# Editing a nanobody against a glutaredoxin family protein

The target is an arsenate reductase-like glutaredoxin family protein from Lacinutrix venerupis.

Target sequence: MNTMVTNEKETVLYYNSETSLGKQSLPYTESSQQSIKTIDVSKTKITGTEWANITSKLNITISELVDQDHPDYKKNYGDAVNLSEDDWIKILTANPETLSYSILVVNKDFHLIKSPSQIAKLLEKEDSNFDARNKD

Starting nanobody: QVQLQESGGGLVQPGGSLRLSCAASGSTDNIIKMGWYRQDPGKGRELVALILSGGGTNYAGSVKGRFTISRDNAKNTVYLEMSSLKPEDTAVYYCNALGIGESGNVEEFWGQGTQVTVSS

The predicted pose of the binder on its target:
Amino acid sequence: MNTMVTNEKETVLYYNSETSLGKQSLPYTESSQQSIKTIDVSKTKITGTEWANITSKLNITISELVDQDHPDYKKNYGDAVNLSEDDWIKILTANPETLSYSILVVNKDFHLIKSPSQIAKLLEKEDSNFDARNKD
Amino acid sequence: QVQLQESGGGLVQPGGSLRLSCAASGSTDNIIKMGWYRQDPGKGRELVALILSGGGTNYAGSVKGRFTISRDNAKNTVYLEMSSLKPEDTAVYYCNALGIGESGNVEEFWGQGTQVTVSS
Repeated sequence: MNTMVTNEKETVLYYNSETSLGKQSLPYTESSQQSIKTIDVSKTKITGTEWANITSKLNITISELVDQDHPDYKKNYGDAVNLSEDDWIKILTANPETLSYSILVVNKDFHLIKSPSQIAKLLEKEDSNFDARNKD
Repeated sequence: QVQLQESGGGLVQPGGSLRLSCAASGSTDNIIKMGWYRQDPGKGRELVALILSGGGTNYAGSVKGRFTISRDNAKNTVYLEMSSLKPEDTAVYYCNALGIGESGNVEEFWGQGTQVTVSS
């Protein structure tokens, strides 16, 4: 976790590589000065507990993250009504390919990413802070 | 592994009622939804009704107001109460379940089917 060089703060990008936004999100992490953990939710298991924590930190409902027009959503759930939050958590856990947006975590702050430019701004600001922290 | 066992099918006159049951057994802890599909000979399976473990439901338009799906979570059993049955409801009814396996993969399970025949 900590090193003699710096007290590293983990920056994490959750993205869906099956979406245009997800594909466009990833290159911004590769140009940053920081080591950024990337999690492709379409290929990596994210637990229901982790999804609940993410949405709590974003102060949103989990349904706001779900693309209800996605073919897999329509196949499995159709136009289901009266879904509980537990239902939404289980849906996103089972069908993470329905994630509509990227999520960037910087200094333990969670950001809902609706456009790639938001990532650039957040990482540019963090790169400046990173440089300041590393100076004697 | 999840096994699904349907029961309650049979022959009934138009306007009649039937109750289908589907009991899930085996590795049932992570079942997300259960439901019923039906199939006419030579056609694909069509959704009839589904219920999510948290209570969300969906019904085919042709059965709304006549069929009711419900779930007993303690028994991992879903029920389809069918009323005002029509000859057009004649089909093989299949129980379906969607669950998350231990590795996080989505798994789909089907029962063997139960015949419902609505005829005078």

The site spans the target's helical Asn76 and Tyr77, the loop through Val81, and the helical stretch from Asp87 to Ala94. Numbering runs sequentially along each chain, without an antibody scheme.

All structures and outcomes here are model predictions, untested by experiment. Each variant is compared with its parent, the best design so far.

## S53Q/G54R/G56L

Q: True or false: S53Q/G54R/G56L would favor predicted binding.

A: False; it strongly disfavors it. In the parent's CDR2, Ser53 hydrogen-bonds to target Lys90, and both glycine backbones bond to target Asp87. The variant cannot be placed reliably, perhaps because larger side chains disturb this turn.

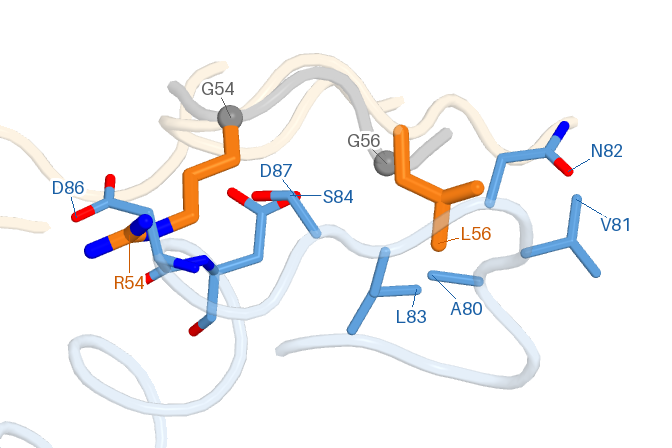
G54R/G56L overlaid on the parent's pose near target Ser84 and Asp87, with old side chains gray, new ones orange and target residues blue. The close-ups each come from a single predicted structure, whose polar contacts are dashed; the text follows the consensus of the predictions, so the two can differ.

## K33R/S53R/V106P

Q: If I introduce K33R/S53R/V106P, does predicted binding go down?

A: Yes, sharply. The parent's Lys33, Ser53 and Val106 meet target Asn76, Lys90 and Ala94, respectively. No dependable pose emerges. Arginine might be repelled by Lys90, but that edit is not isolated.

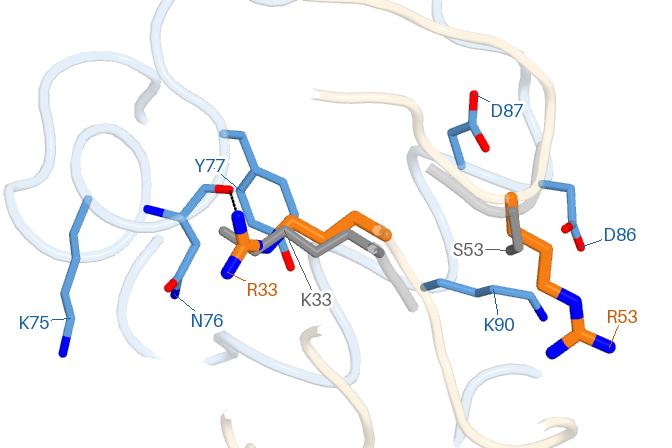
K33R/S53R near target Asn76 and Lys90.

## K33A/N105P/V106L

Q: Pick the word for predicted binding with K33A/N105P/V106L: stronger or weaker?

A: Stronger, and this becomes the parent. Binder Ala33 gives up lysine's hydrogen bond to target Asn76, while residue 106 shifts from target Ala94 to Asn76. Binder position 105 makes no lasting contact either way. These contacts do not readily explain the gain.

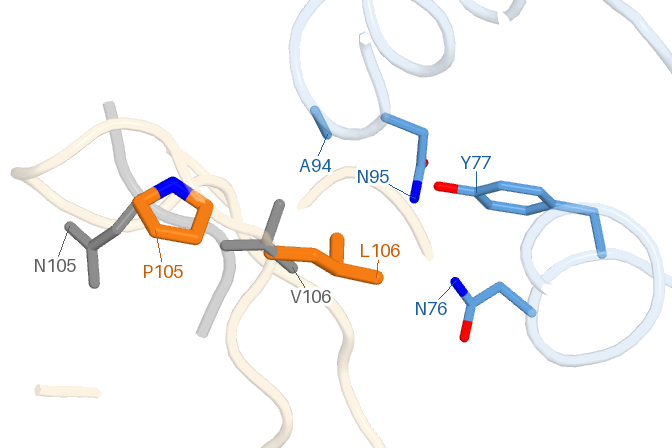
V106L/N105P near target Asn76 and Ala94.

## T57I/L98K

Q: Does T57I/L98K make the modelled binder stickier?

A: Yes, and both edits carry forward. Binder residue 57 keeps its backbone bond with target Val81, and 98 still rests against target Asn76. The benefit may be indirect: binder Pro105 now meets target Ala94 and Pro96, and binder Leu106 gains a backbone bond with Ala94.

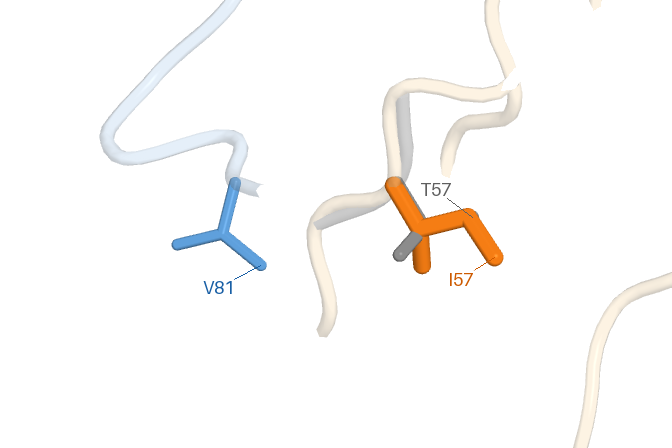
T57I beside target Val81.

## G54Q/I57V/P105R

Q: What does G54Q/I57V/P105R do to the complex's predicted strength?

A: It weakens it. Binder Arg105 gains a salt bridge with target Glu97 but leaves Ala94. Binder Gln54 loses glycine's bond to target Ser84, while Val57 keeps its backbone bond. The new charge pair apparently cannot offset the losses.

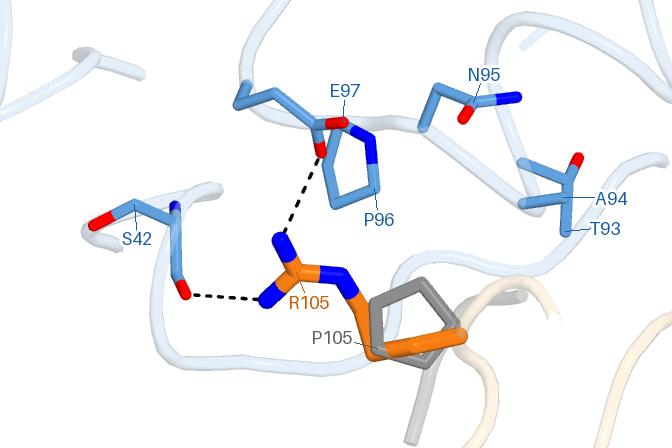
P105R near target Ser42, Pro96 and Glu97.

## L52I/N58K/L106P

Q: How would L52I/N58K/L106P change modelled engagement?

A: It weakens it greatly. Binder Lys58 adds bonds to the target backbone, but Ile52 loses leucine's contact with target Ile91. Binder Pro106, lacking an amide hydrogen, forfeits the backbone bond with target Ala94. Either loss could matter.

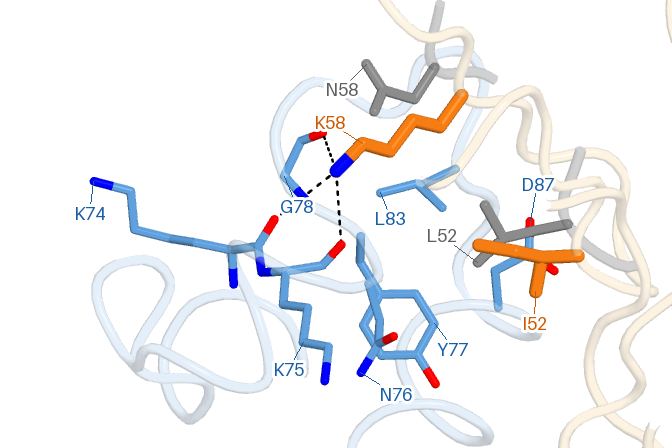
N58K/L52I near target Lys75, Tyr77 and Asp87.

## K98M/I100W

Q: True or false: K98M/I100W would favor computed binding.

A: False; it heavily disfavors it. The parent's Lys98 lies against target Asn76, and its Ile100 against target Thr93 and Ala94. The variant's placement is uncertain; tryptophan's bulk or the lost charge could be responsible.

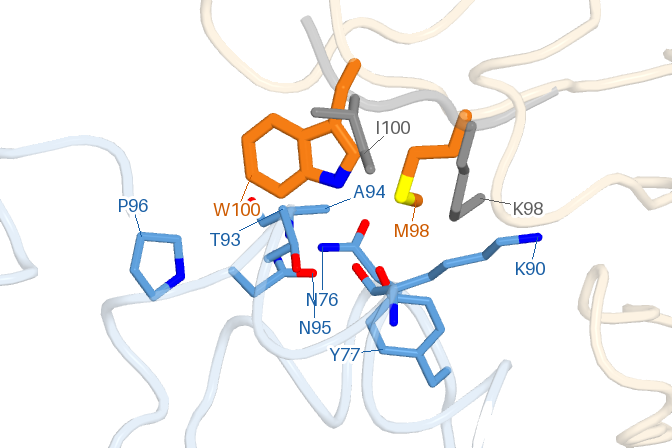
I100W/K98M overlaid on the parent's pose near target Asn76, Thr93 and Ala94.

## G54F/G55T/P105A

Q: If I introduce G54F/G55T/P105A, is binding expected to fall?

A: Yes, it drops. Binder Phe54 adds packing around target Asp87, and Thr55 adds hydrogen bonds. However, binder Ala105 releases target Ala94 and Pro96, and binder Ser53 and Leu106 lose their bonds. The local gains seem to cost more elsewhere.

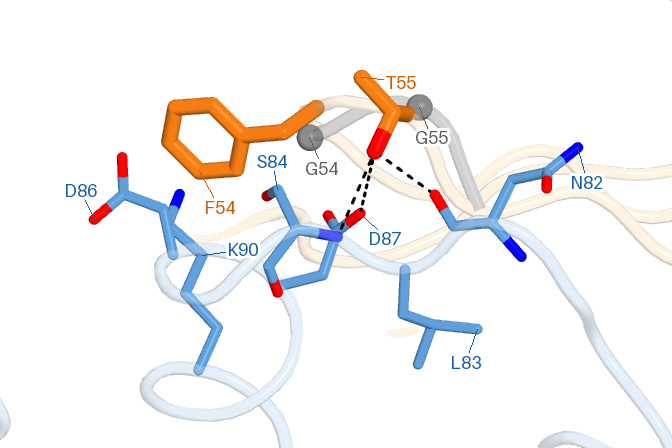
G55T/G54F near target Ser84, Asp87 and Lys90.

## G55K/G101Q

Q: Is predicted binding with G55K/G101Q stronger or weaker?

A: Weaker. Binder Lys55 keeps the backbone bond to target Asp87, and Gln101 turns a glancing contact with target Lys45 into a backbone bond. The cost may lie nearby: binder Gly54 releases target Ser84, and binder Pro105 loses its packing.

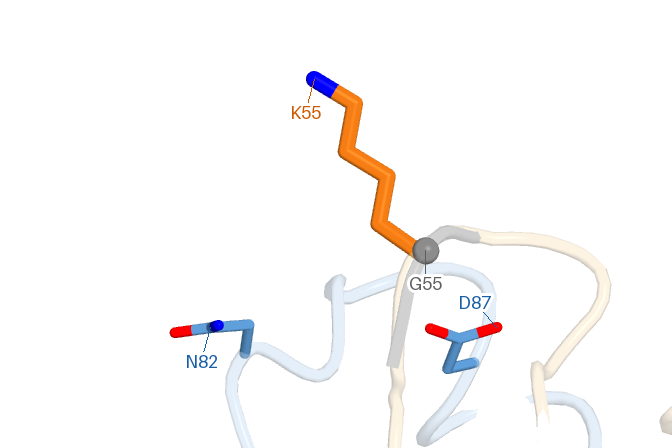
G55K near target Asn82 and Asp87.

## G54Q/K98N

Q: Is G54Q/K98N predicted to make the binder stickier?

A: No, far less sticky. The parent's Gly54 bonds to target Ser84 and Asp87, and its Lys98 touches target Asn76; the variant has no trustworthy pose. An earlier G54Q variant kept one, casting suspicion on the shorter, uncharged Asn98.

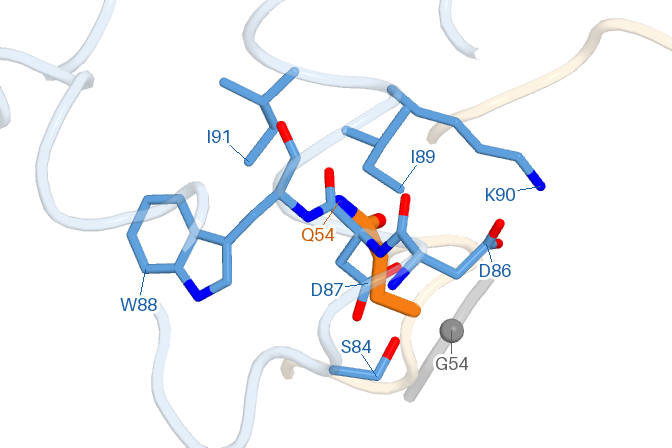
G54Q overlaid on the parent's pose near target Ser84 and Asp87.

## I32Y/G56L/K98Q

Q: What does I32Y/G56L/K98Q do to the complex's computed strength?

A: It weakens it severely. The parent's Ile32, Gly56 and Lys98 meet target Lys90, Asp87 and Asn76, respectively. The model finds no convincing arrangement. G56L and replacements of Lys98 accompany earlier large losses, so either could contribute.

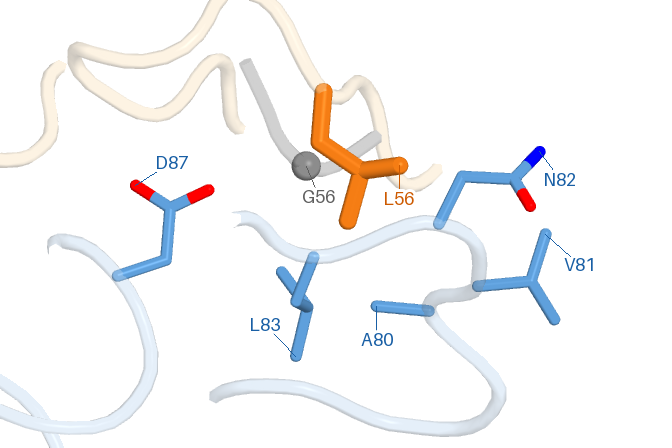
G56L near target Leu83 and Asp87.

## N58A/S103Q/P105Y

Q: How would N58A/S103Q/P105Y change predicted engagement?

A: It strengthens it, giving the new parent. Binder Ala58 keeps target Ala80 but leaves Asp79, Tyr105 retains packing on target Pro96, and Gln103 now grazes target Lys45. In the binder's framework, Tyr37 gains a bond to target Lys75's backbone and Leu47 meets target Tyr77. A smaller residue 58 may let the framework settle closer.

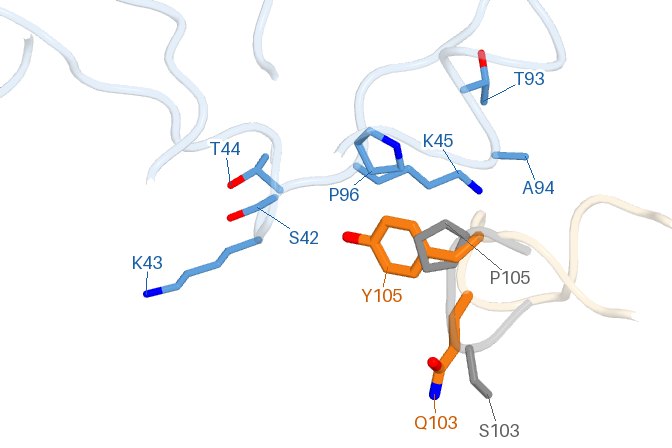
P105Y/S103Q near target Lys45 and Pro96.

## S53P/I57L/Y105H

Q: True or false: S53P/I57L/Y105H would favor predicted binding.

A: False; it is about unchanged, and the parent stays. Binder Pro53 loses serine's bond to target Lys90, Leu57 keeps its backbone bond, and His105 holds target Pro96 while adding a bond to target Ser42. Gains and losses may cancel.

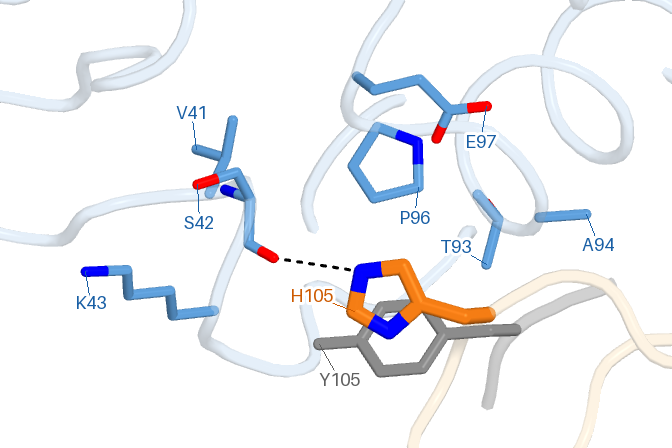
Y105H near target Ser42 and Pro96.

## I32Q/L52K/E108Q

Q: If I introduce I32Q/L52K/E108Q, does modelled binding go down?

A: Yes, steeply. The parent's Leu52 nestles against target Tyr77, Asp87 and Ile91; its Ile32 meets target Lys90, and its Glu108 skims target Asn76. No reliable pose remains, plausibly because Lys52 brings charge into a largely nonpolar patch.

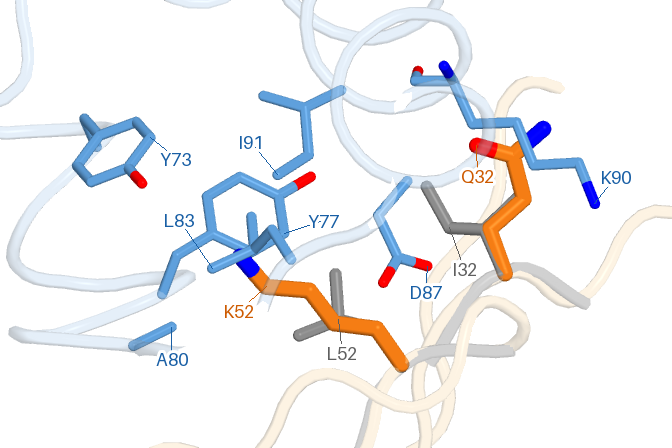
L52K/I32Q overlaid on the parent's pose near target Tyr77, Lys90 and Ile91.

## L52F/S53I/G56S

Q: Which describes computed binding with L52F/S53I/G56S: stronger or weaker?

A: Weaker. Binder Phe52 packs more widely, Ser56 bonds to target Ser84 and Asp87, and Ile53 trades a bond to target Lys90 for packing. Yet binder Gly54, Gly55 and Ile57 lose backbone bonds, suggesting that added bulk displaces CDR2.

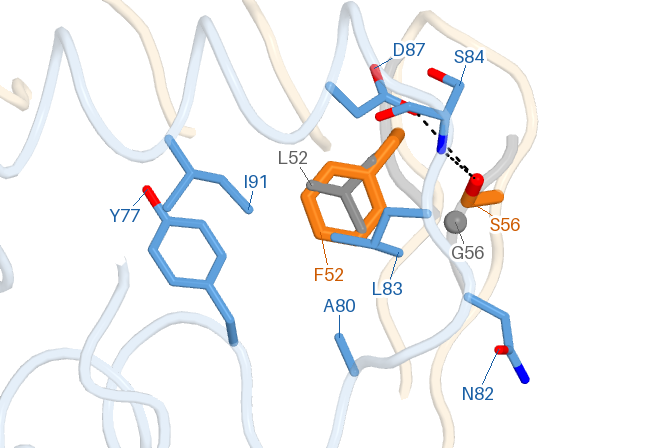
L52F/G56S near target Tyr77, Leu83 and Asp87.

## L52E/A58S/G104T

Q: Does L52E/A58S/G104T make the binder stickier in the model?

A: No, much less sticky. The parent's Ala58 touches target Ala80, while its Gly104 only brushes the target. The variant's pose is unresolved. Replacing binder Leu52 with glutamate beside target Asp87 probably exchanges packing for repulsion.

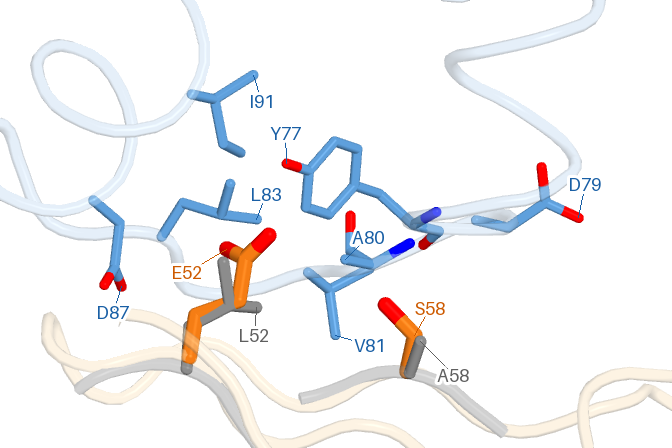
L52E/A58S overlaid on the parent's pose near target Ala80 and Asp87.

## L50M/L52Y/I57P

Q: What does L50M/L52Y/I57P do to the complex's expected strength?

A: It weakens it greatly, leaving no credible pose. Both parent leucines lie against target Tyr77, where tyrosine may be too large. Binder Pro57 could also break the backbone pairing with target Val81.

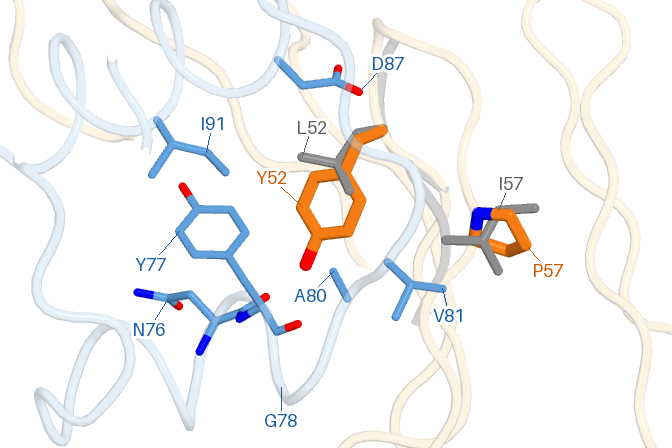
L52Y/I57P overlaid on the parent's pose near target Tyr77 and Val81.

## K33A/T57I/N58A/L98K/S103Q/N105Y/V106L

The best design carries these edits and is predicted to bind far better than the start.

Final sequence: QVQLQESGGGLVQPGGSLRLSCAASGSTDNIIAMGWYRQDPGKGRELVALILSGGGIAYAGSVKGRFTISRDNAKNTVYLEMSSLKPEDTAVYYCNAKGIGEQGYLEEFWGQGTQVTVSS

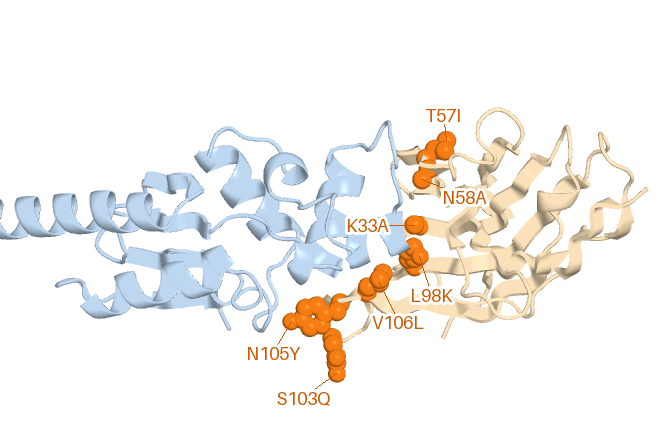
The final complex, with the target pale blue, the binder pale orange and changed side chains as orange spheres.

## What this target wants

Because the edits come in groups, preferences at single positions are inferences.

In the binder's CDR2, the predictions favor leucines at 50 and 52 against target Tyr77, and glycines at 54–56 offering backbone bonds to target Asp87. Binder position 57 pairs with target Val81 through its backbone and accepts several side chains. Small alanine suits 58, while Ser53's hydrogen bond appears replaceable. Framework Tyr37 and Leu47 extend the interface.

In CDR3, they favor lysine at 98 against target Asn76 and Tyr77, isoleucine at 100 by target Thr93, a ring at 105 on target Pro96, and leucine at 106 bonding through its backbone to target Ala94.

They disfavor variants with charge or altered shape at binder position 52, side chains at 54–56, or proline at 57 or 106. Extra contacts seldom appear to repay the loss of established backbone bonds.